User: My target is a putative GNAT family N-acyltransferase from Actinomycetes, and I have an 86-residue minibinder. What is the site like?

Target: MVTVELASDALERALVFTIRGAVFVAEQQVPVDEEPDSRDRDADHLLARLDGSPVGTGRMVVEGEQGLLGRLAVLPHARGTGAGKALVDGLEERAAKRGLAVVELHAQLHARGFYERLGYAAHGERFLEAGIPHLHMRKEL

Starting binder: MSEEDKKHLEAVDSLIDQLKDLLELVKNEKNKEKKEKGIKDFISMLEVFMSPEIFNKFSDKVKDEKYDKVVEIIKEMGKNDKIKLR

This is the structural model for those sequences.
């Protein structure tokens, strides 16, 4: 059973960053100094658990009148369990609670289909972020 | 040393630091229920990074609160590049 909750205490925050390190730094080879950024301090961070075990995370940053979703990471053994969808749903709920009507994200190209199935639409041109090609994607809540 | 090898070592070092920070939070937790949950979560994270054979050697030490032994072994695994995603 997948559960998703806001990561609010120090231990939960440490789990968030450990999962991001495993997926982005170790697996995807994002540079260590580029993975964390100044937005982490004030962002909403969610922690996903599969049968009680921490397996995933995602981040929502308030950006004007929109929510910017990012840092969506699911550990390899928990992929295909619905954890990614549960995290996106939870981040959208956080954005809605803050009164935001629109959610934006930067999707790696291979993830376009995943987000399209969740109601996101690509827009604009491709761009590089941490050396990886991305698309702007948007959903009205 | 290749550029790929250098990036891999930096990633391993960063993950070791994150695991050590997580362990320190668990060690210093005063609330018994939160500490027990933290121990389980830390063991879950170790399982992500270790083969089943290596993981079984460590899990008992964490459960028995032999944290100095766990820190020592994590440091040695980082030096020998034995930490990998499952």

Advisor: It is a largely helical, nonpolar surface running from target Ala10 to Val32, joined by Arg49, Pro54 and Leu75. The binder meets it mainly with helices 1 and 2. All structures and outcomes here are computed, and none is measured.

User: What happens with binder leucine 19 to glutamine?

Advisor: Leu19, in helix 1, only grazes target Thr18. The substitution is predicted to be very harmful, leaving no reliable pose. So light a contact doesn't explain that; perhaps leucine supports the binder's own fold.

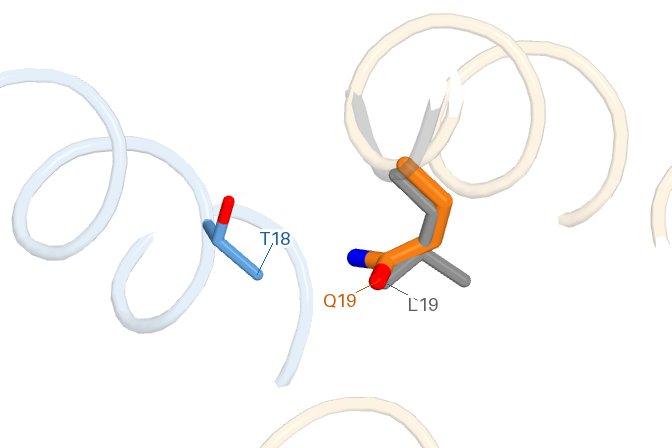
Leucine 19 (gray) to glutamine (orange), beside target Thr18 (blue). Only one of the repeated predictions is pictured each time, with dashes for its possible hydrogen bonds; the text counts only contacts that most of the models share.

User: And glutamate 10 to aspartate with aspartate 41 to serine?

Advisor: Glu10 brushes target Val32, while Asp41, in helix 2, rests on target Leu15 and Pro54 and forms a salt bridge with Arg49. The pair is expected to hurt badly, and no convincing complex emerges. Losing the bridge is a plausible cause, though neither substitution is isolated.

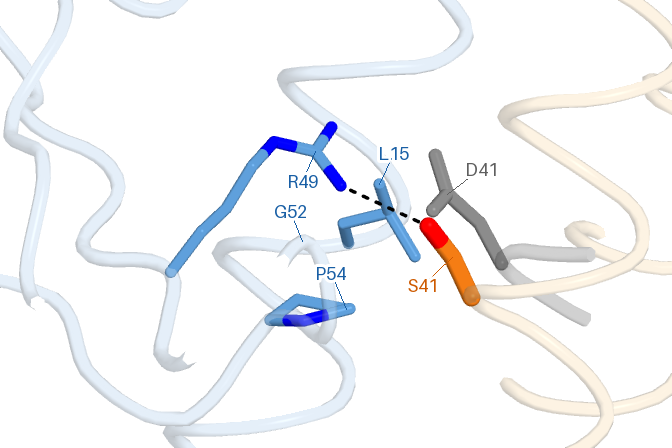
Aspartate 41 to serine, with target Leu15, Arg49 and Pro54.

User: What about leucine 25 to lysine with leucine 85 to phenylalanine?

Advisor: Leu25, in helix 1, covers target Ala10 and Leu11; Leu85, in a loop, meets target Ala22 and Glu27. The predicted effect is negative. Lys25 keeps only Ala10, and Phe85 trades Glu27 for Ala26. A charge may suit the nonpolar patch around Leu11 poorly.

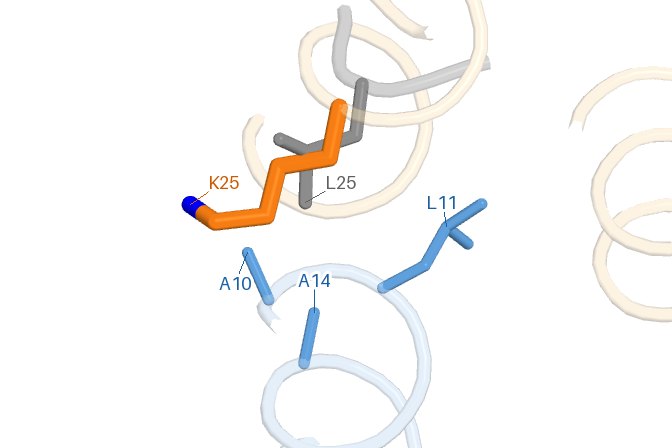
Leucine 25 to lysine, with target Ala10, Leu11 and Ala14.

User: Glutamine 18 to asparagine?

Advisor: Gln18, in helix 1, hydrogen-bonds to the backbone of target Phe17. Shortening it is predicted to be harmless, without gain, so glutamine stays. Asn18 keeps the bond and adds target Thr18, suggesting either amide serves.

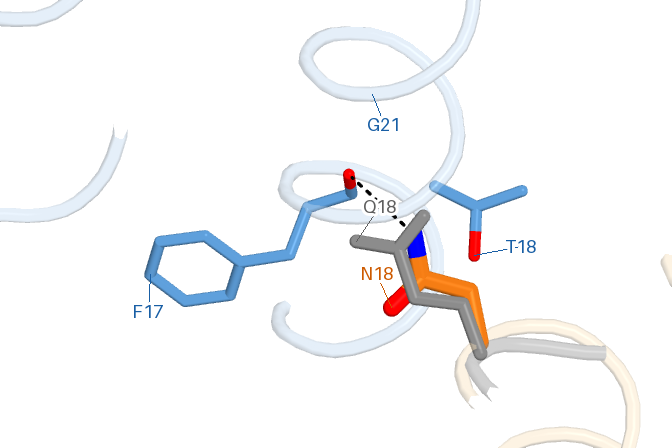
Glutamine 18 to asparagine, with target Phe17 and Thr18.

User: Valine 48 to leucine?

Advisor: Val48, in helix 2, sits against target Leu75. This variant is expected to hurt. Leucine finds the same partner, so the contacts offer no clear explanation.

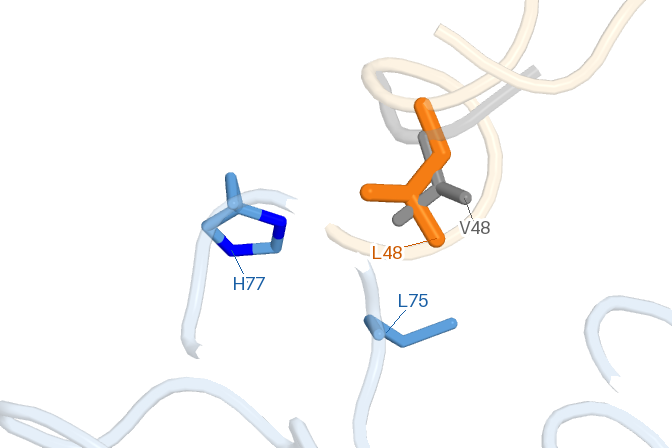
Valine 48 to leucine, with target Leu75 and His77.

User: How about glutamine 18 to methionine with leucine 25 to arginine?

Advisor: Gln18 supplies the backbone bond, and Leu25 covers target Ala10 and Leu11. The predicted effect is strongly negative. Arg25 retains both partners, while Met18 touches target Gly21 and loses the bond. The missing amide, the new charge or both could be responsible.

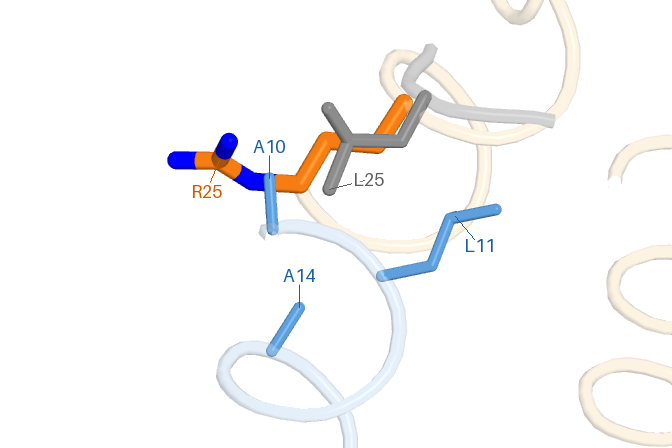
Leucine 25 to arginine, with target Ala10 and Leu11.

User: Glutamate 10 to phenylalanine with leucine 25 to phenylalanine?

Advisor: Glu10 skims target Val32, and Leu25 lies on that same nonpolar patch. This pair is predicted to be very harmful. Phe10 settles against Val32 and Phe25 adds target Ala14, so added contact alone is a poor guide; the rings may fit awkwardly.

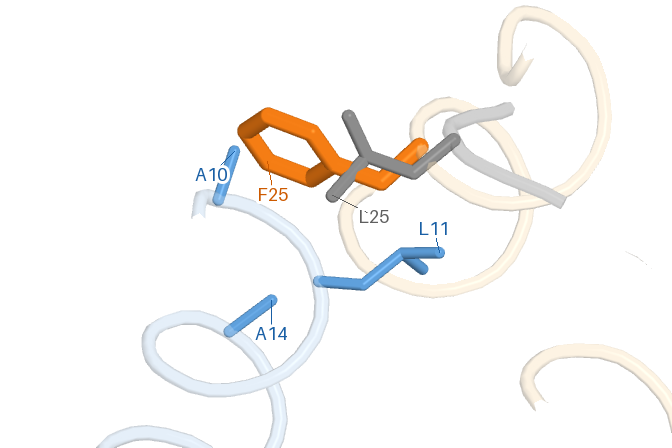
Leucine 25 to phenylalanine, with target Ala10, Leu11 and Ala14.

User: Valine 26 to isoleucine with lysine 37 to glutamine?

Advisor: Val26 just reaches target Leu11, and Lys37 sits near the likewise positive target Arg49. The predicted effect is neutral, and neither substitution is kept. Binder Ile26 and Glu29 now both meet Leu11, and Gln37 removes the charge pairing, apparently to little benefit.

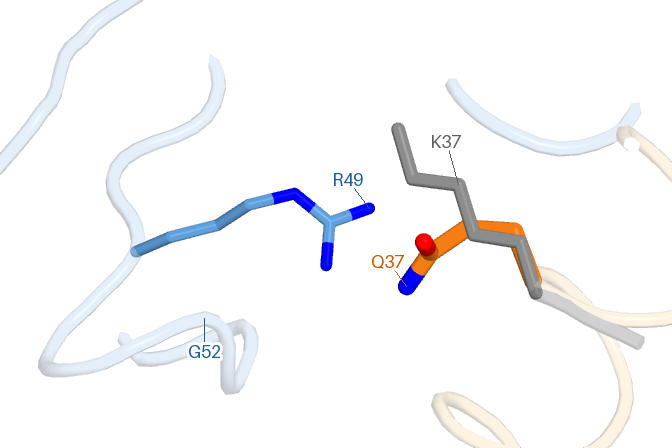
Lysine 37 to glutamine, with target Arg49 and Gly52.

User: Leucine 15 to phenylalanine with leucine 25 to tyrosine?

Advisor: Binder Leu15 lightly touches target Thr18, and Leu25 covers target Ala10 and Leu11. The variant is expected to hurt considerably. Phe15 spreads over target Thr18, Gly21 and Ala22, Tyr25 swaps Leu11 for Ala14, and binder Met45 shifts from target Leu15 to Leu75. The added bulk may unseat the helices.

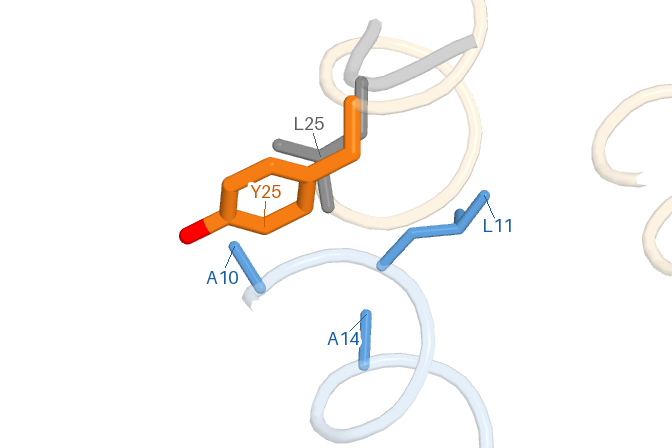
Leucine 25 to tyrosine, with target Ala10, Leu11 and Ala14.

User: Methionine 45 to leucine?

Advisor: Met45, in helix 2, lies against target Leu15, Thr18 and Ile19. The substitution is predicted to be helpful, and this variant becomes the working design. Leu45 meets target Leu15 and Pro54, while binder Glu29 gains target Leu11. A less flexible hydrophobic side chain may settle more easily here.

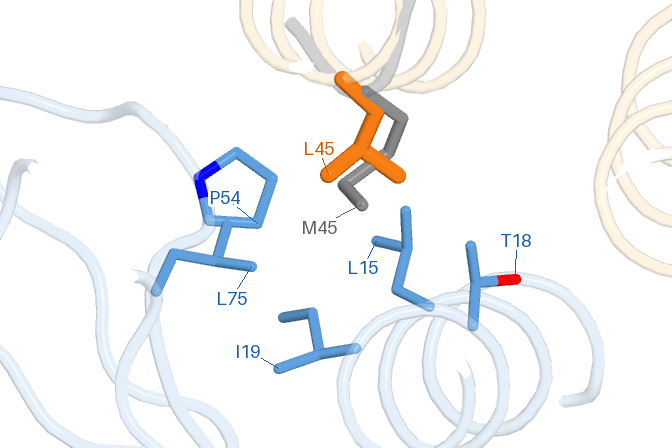
Methionine 45 to leucine, with target Leu15, Thr18, Ile19 and Pro54.

User: From there, alanine 11 to lysine?

Advisor: Ala11, in helix 1, nestles against target Val25 and Ala26. A large negative effect is predicted. Lys11 keeps Val25 but exchanges Ala26 for Gln29; there is probably little room for a long side chain.

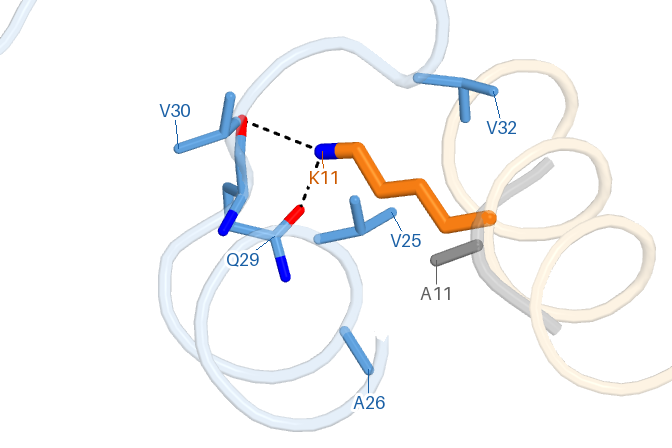
Alanine 11 to lysine, with target Val25, Ala26 and Gln29.

User: Lysine 57 to glutamine with lysine 66 to tyrosine?

Advisor: These lysines, in helices 3 and 4, make no consistent target contact. Together the substitutions are expected to help, and both join Leu45 in the working design. Gln57 meets target Ala26 and Glu27, while Tyr66 still has no regular partner. Binder His8 gains a hydrogen bond to target Gln29, and binder Leu15 reaches target Gly21 and Val25. Meanwhile, binder Ala11 eases off Val25 and Ala26, and Glu29 leaves target Leu11. The binder seems to reseat itself, though neither substitution can take sole credit.

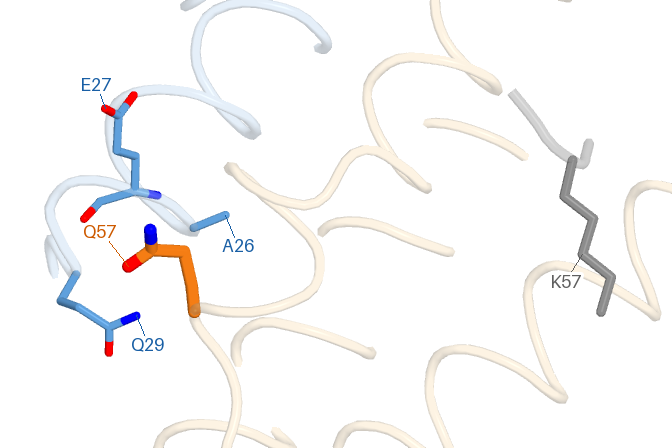
Lysine 57 to glutamine, with target Ala26, Glu27 and Gln29, the old binder overlaid on the new pose.

User: Glutamine 18 to asparagine with isoleucine 54 to methionine?

Advisor: Gln18 bonds to target Phe17, and Ile54, in helix 3, touches target Ala22. The combination is predicted to be harmful. Asn18 keeps the bond, Met54 adds target Pro76, and binder Phe55 gains target Ala26. However, binder Glu53 loses Pro76, and binder Leu15 loses target Val25 and Ala26. Since asparagine alone is neutral in the starting binder, methionine is the likelier cause.

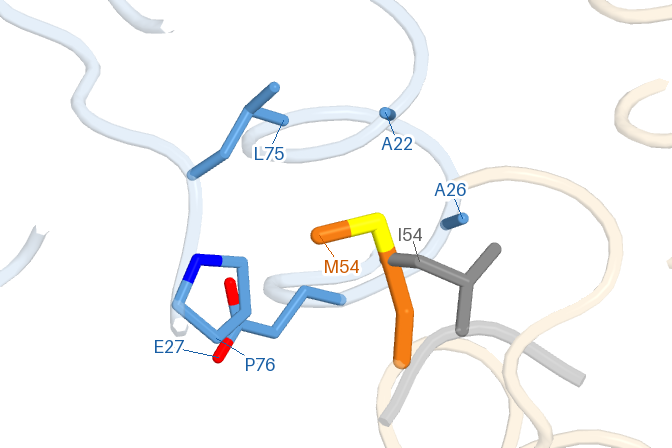
Isoleucine 54 to methionine, with target Ala22 and Pro76.

User: Alanine 11 to tryptophan?

Advisor: Ala11 now only brushes target Val25 and Val32. Tryptophan is expected to hurt greatly. It spans both, plus target Gly21, Ala22 and Ala26, but binder Ser14 loses Val32 and binder Leu15 loses Gly21 and Val25. As with lysine, size looks like the problem: the ring appears to displace its neighbours.

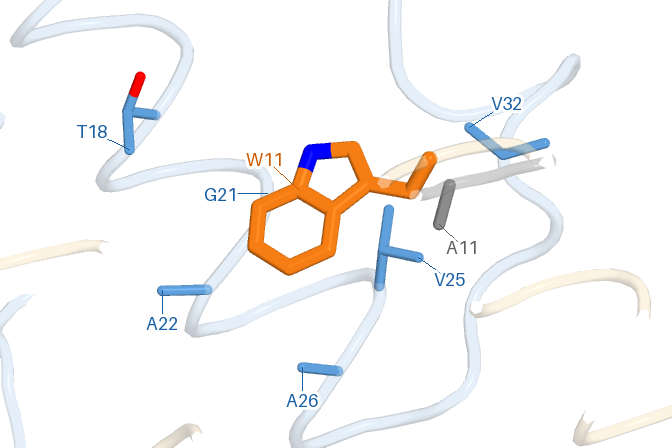
Alanine 11 to tryptophan, with target Gly21, Val25 and Val32, the old binder overlaid on the new pose.

User: Phenylalanine 49 to tryptophan?

Advisor: Phe49, in helix 2, rests on target Thr18 and Ala22. The predicted effect is sharply negative. Trp49 keeps both, but binder Gln18 loses its backbone bond, and binder Leu22 and Ile54 lose target Ala14 and Ala22, respectively. The larger ring may wedge the surfaces apart.

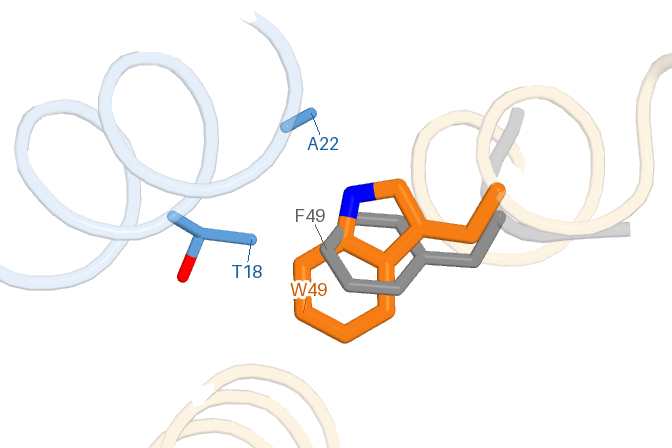
Phenylalanine 49 to tryptophan, with target Thr18 and Ala22.

User: Leucine 22 to proline with lysine 34 to alanine?

Advisor: Leu22 contacts target Ala14 and Leu15; Lys34 lies along target Leu11 and forms a salt bridge with Asp9. This variant is predicted to be severely harmful, with no dependable pose. Proline probably disrupts helix 1, and alanine cannot make the bridge, so either could contribute.

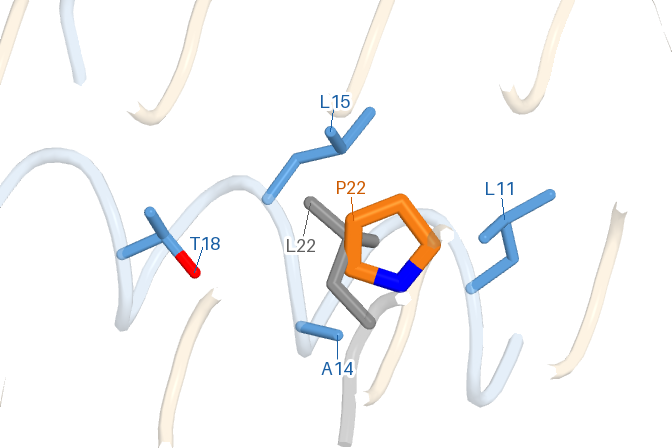
Leucine 22 to proline, with target Ala14 and Leu15, the variant overlaid on the earlier pose.

User: Glutamate 10 to lysine with glutamine 18 to asparagine?

Advisor: Glu10 grazes target Val32, and Gln18 bonds to target Phe17. The pair is predicted to be harmless but no better, so the working design stands. Lys10 stays peripheral, and Asn18 again keeps the bond and adds target Thr18. Binder Leu15 and Phe58 lose target Ala26, seemingly at little net cost.

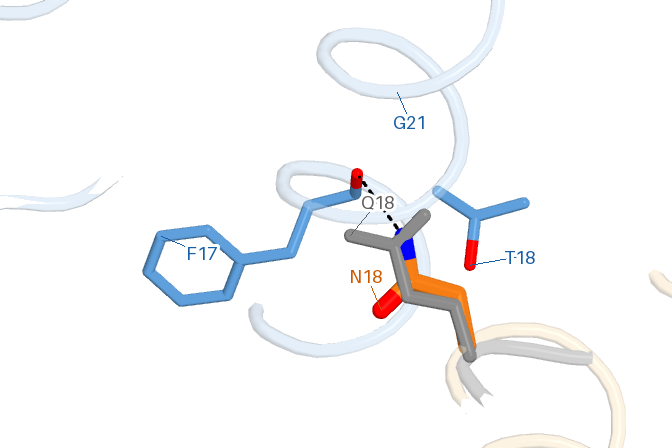
Glutamine 18 to asparagine, with target Phe17, Thr18 and Gly21.

User: Which design is best overall?

Advisor: It is the one carrying methionine 45 to leucine, lysine 57 to glutamine and lysine 66 to tyrosine. Their predicted effect is strongly positive relative to the start, and the interface is modelled with confidence.

Final binder: MSEEDKKHLEAVDSLIDQLKDLLELVKNEKNKEKKEKGIKDFISLLEVFMSPEIFNQFSDKVKDEYYDKVVEIIKEMGKNDKIKLR

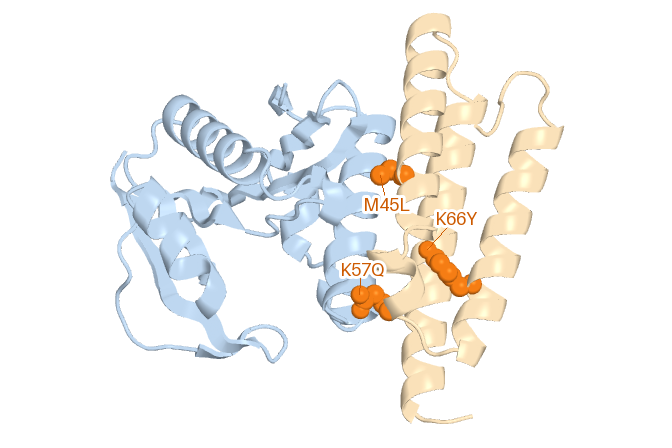
The final complex, with the target pale blue, the binder pale orange and the substituted side chains as orange spheres.

User: What does this target want from a binder?

Advisor: The predictions favor closely fitted nonpolar side chains: binder Leu22 and Leu25 over target Ala10, Ala14 and Leu15; Leu45, finally on target Thr18 and Pro54; Val48 on target Leu75; and Phe49 and Ile54 around target Ala22. Binder Leu15 and Gln57 extend the interface to target Ala26.

They also favor an amide at binder position 18 for the target's Phe17 backbone, and the best design pairs binder Asp41, Lys34 and His8 with target Arg49, Asp9 and Gln29, respectively.

They disfavor enlarging binder positions 11, 48 or 49 and putting glutamine at 19. Charged or aromatic residues at 25, proline at 22, serine at 41 and methionine at 18 or 54 also look unfavorable, though that evidence comes only from paired substitutions.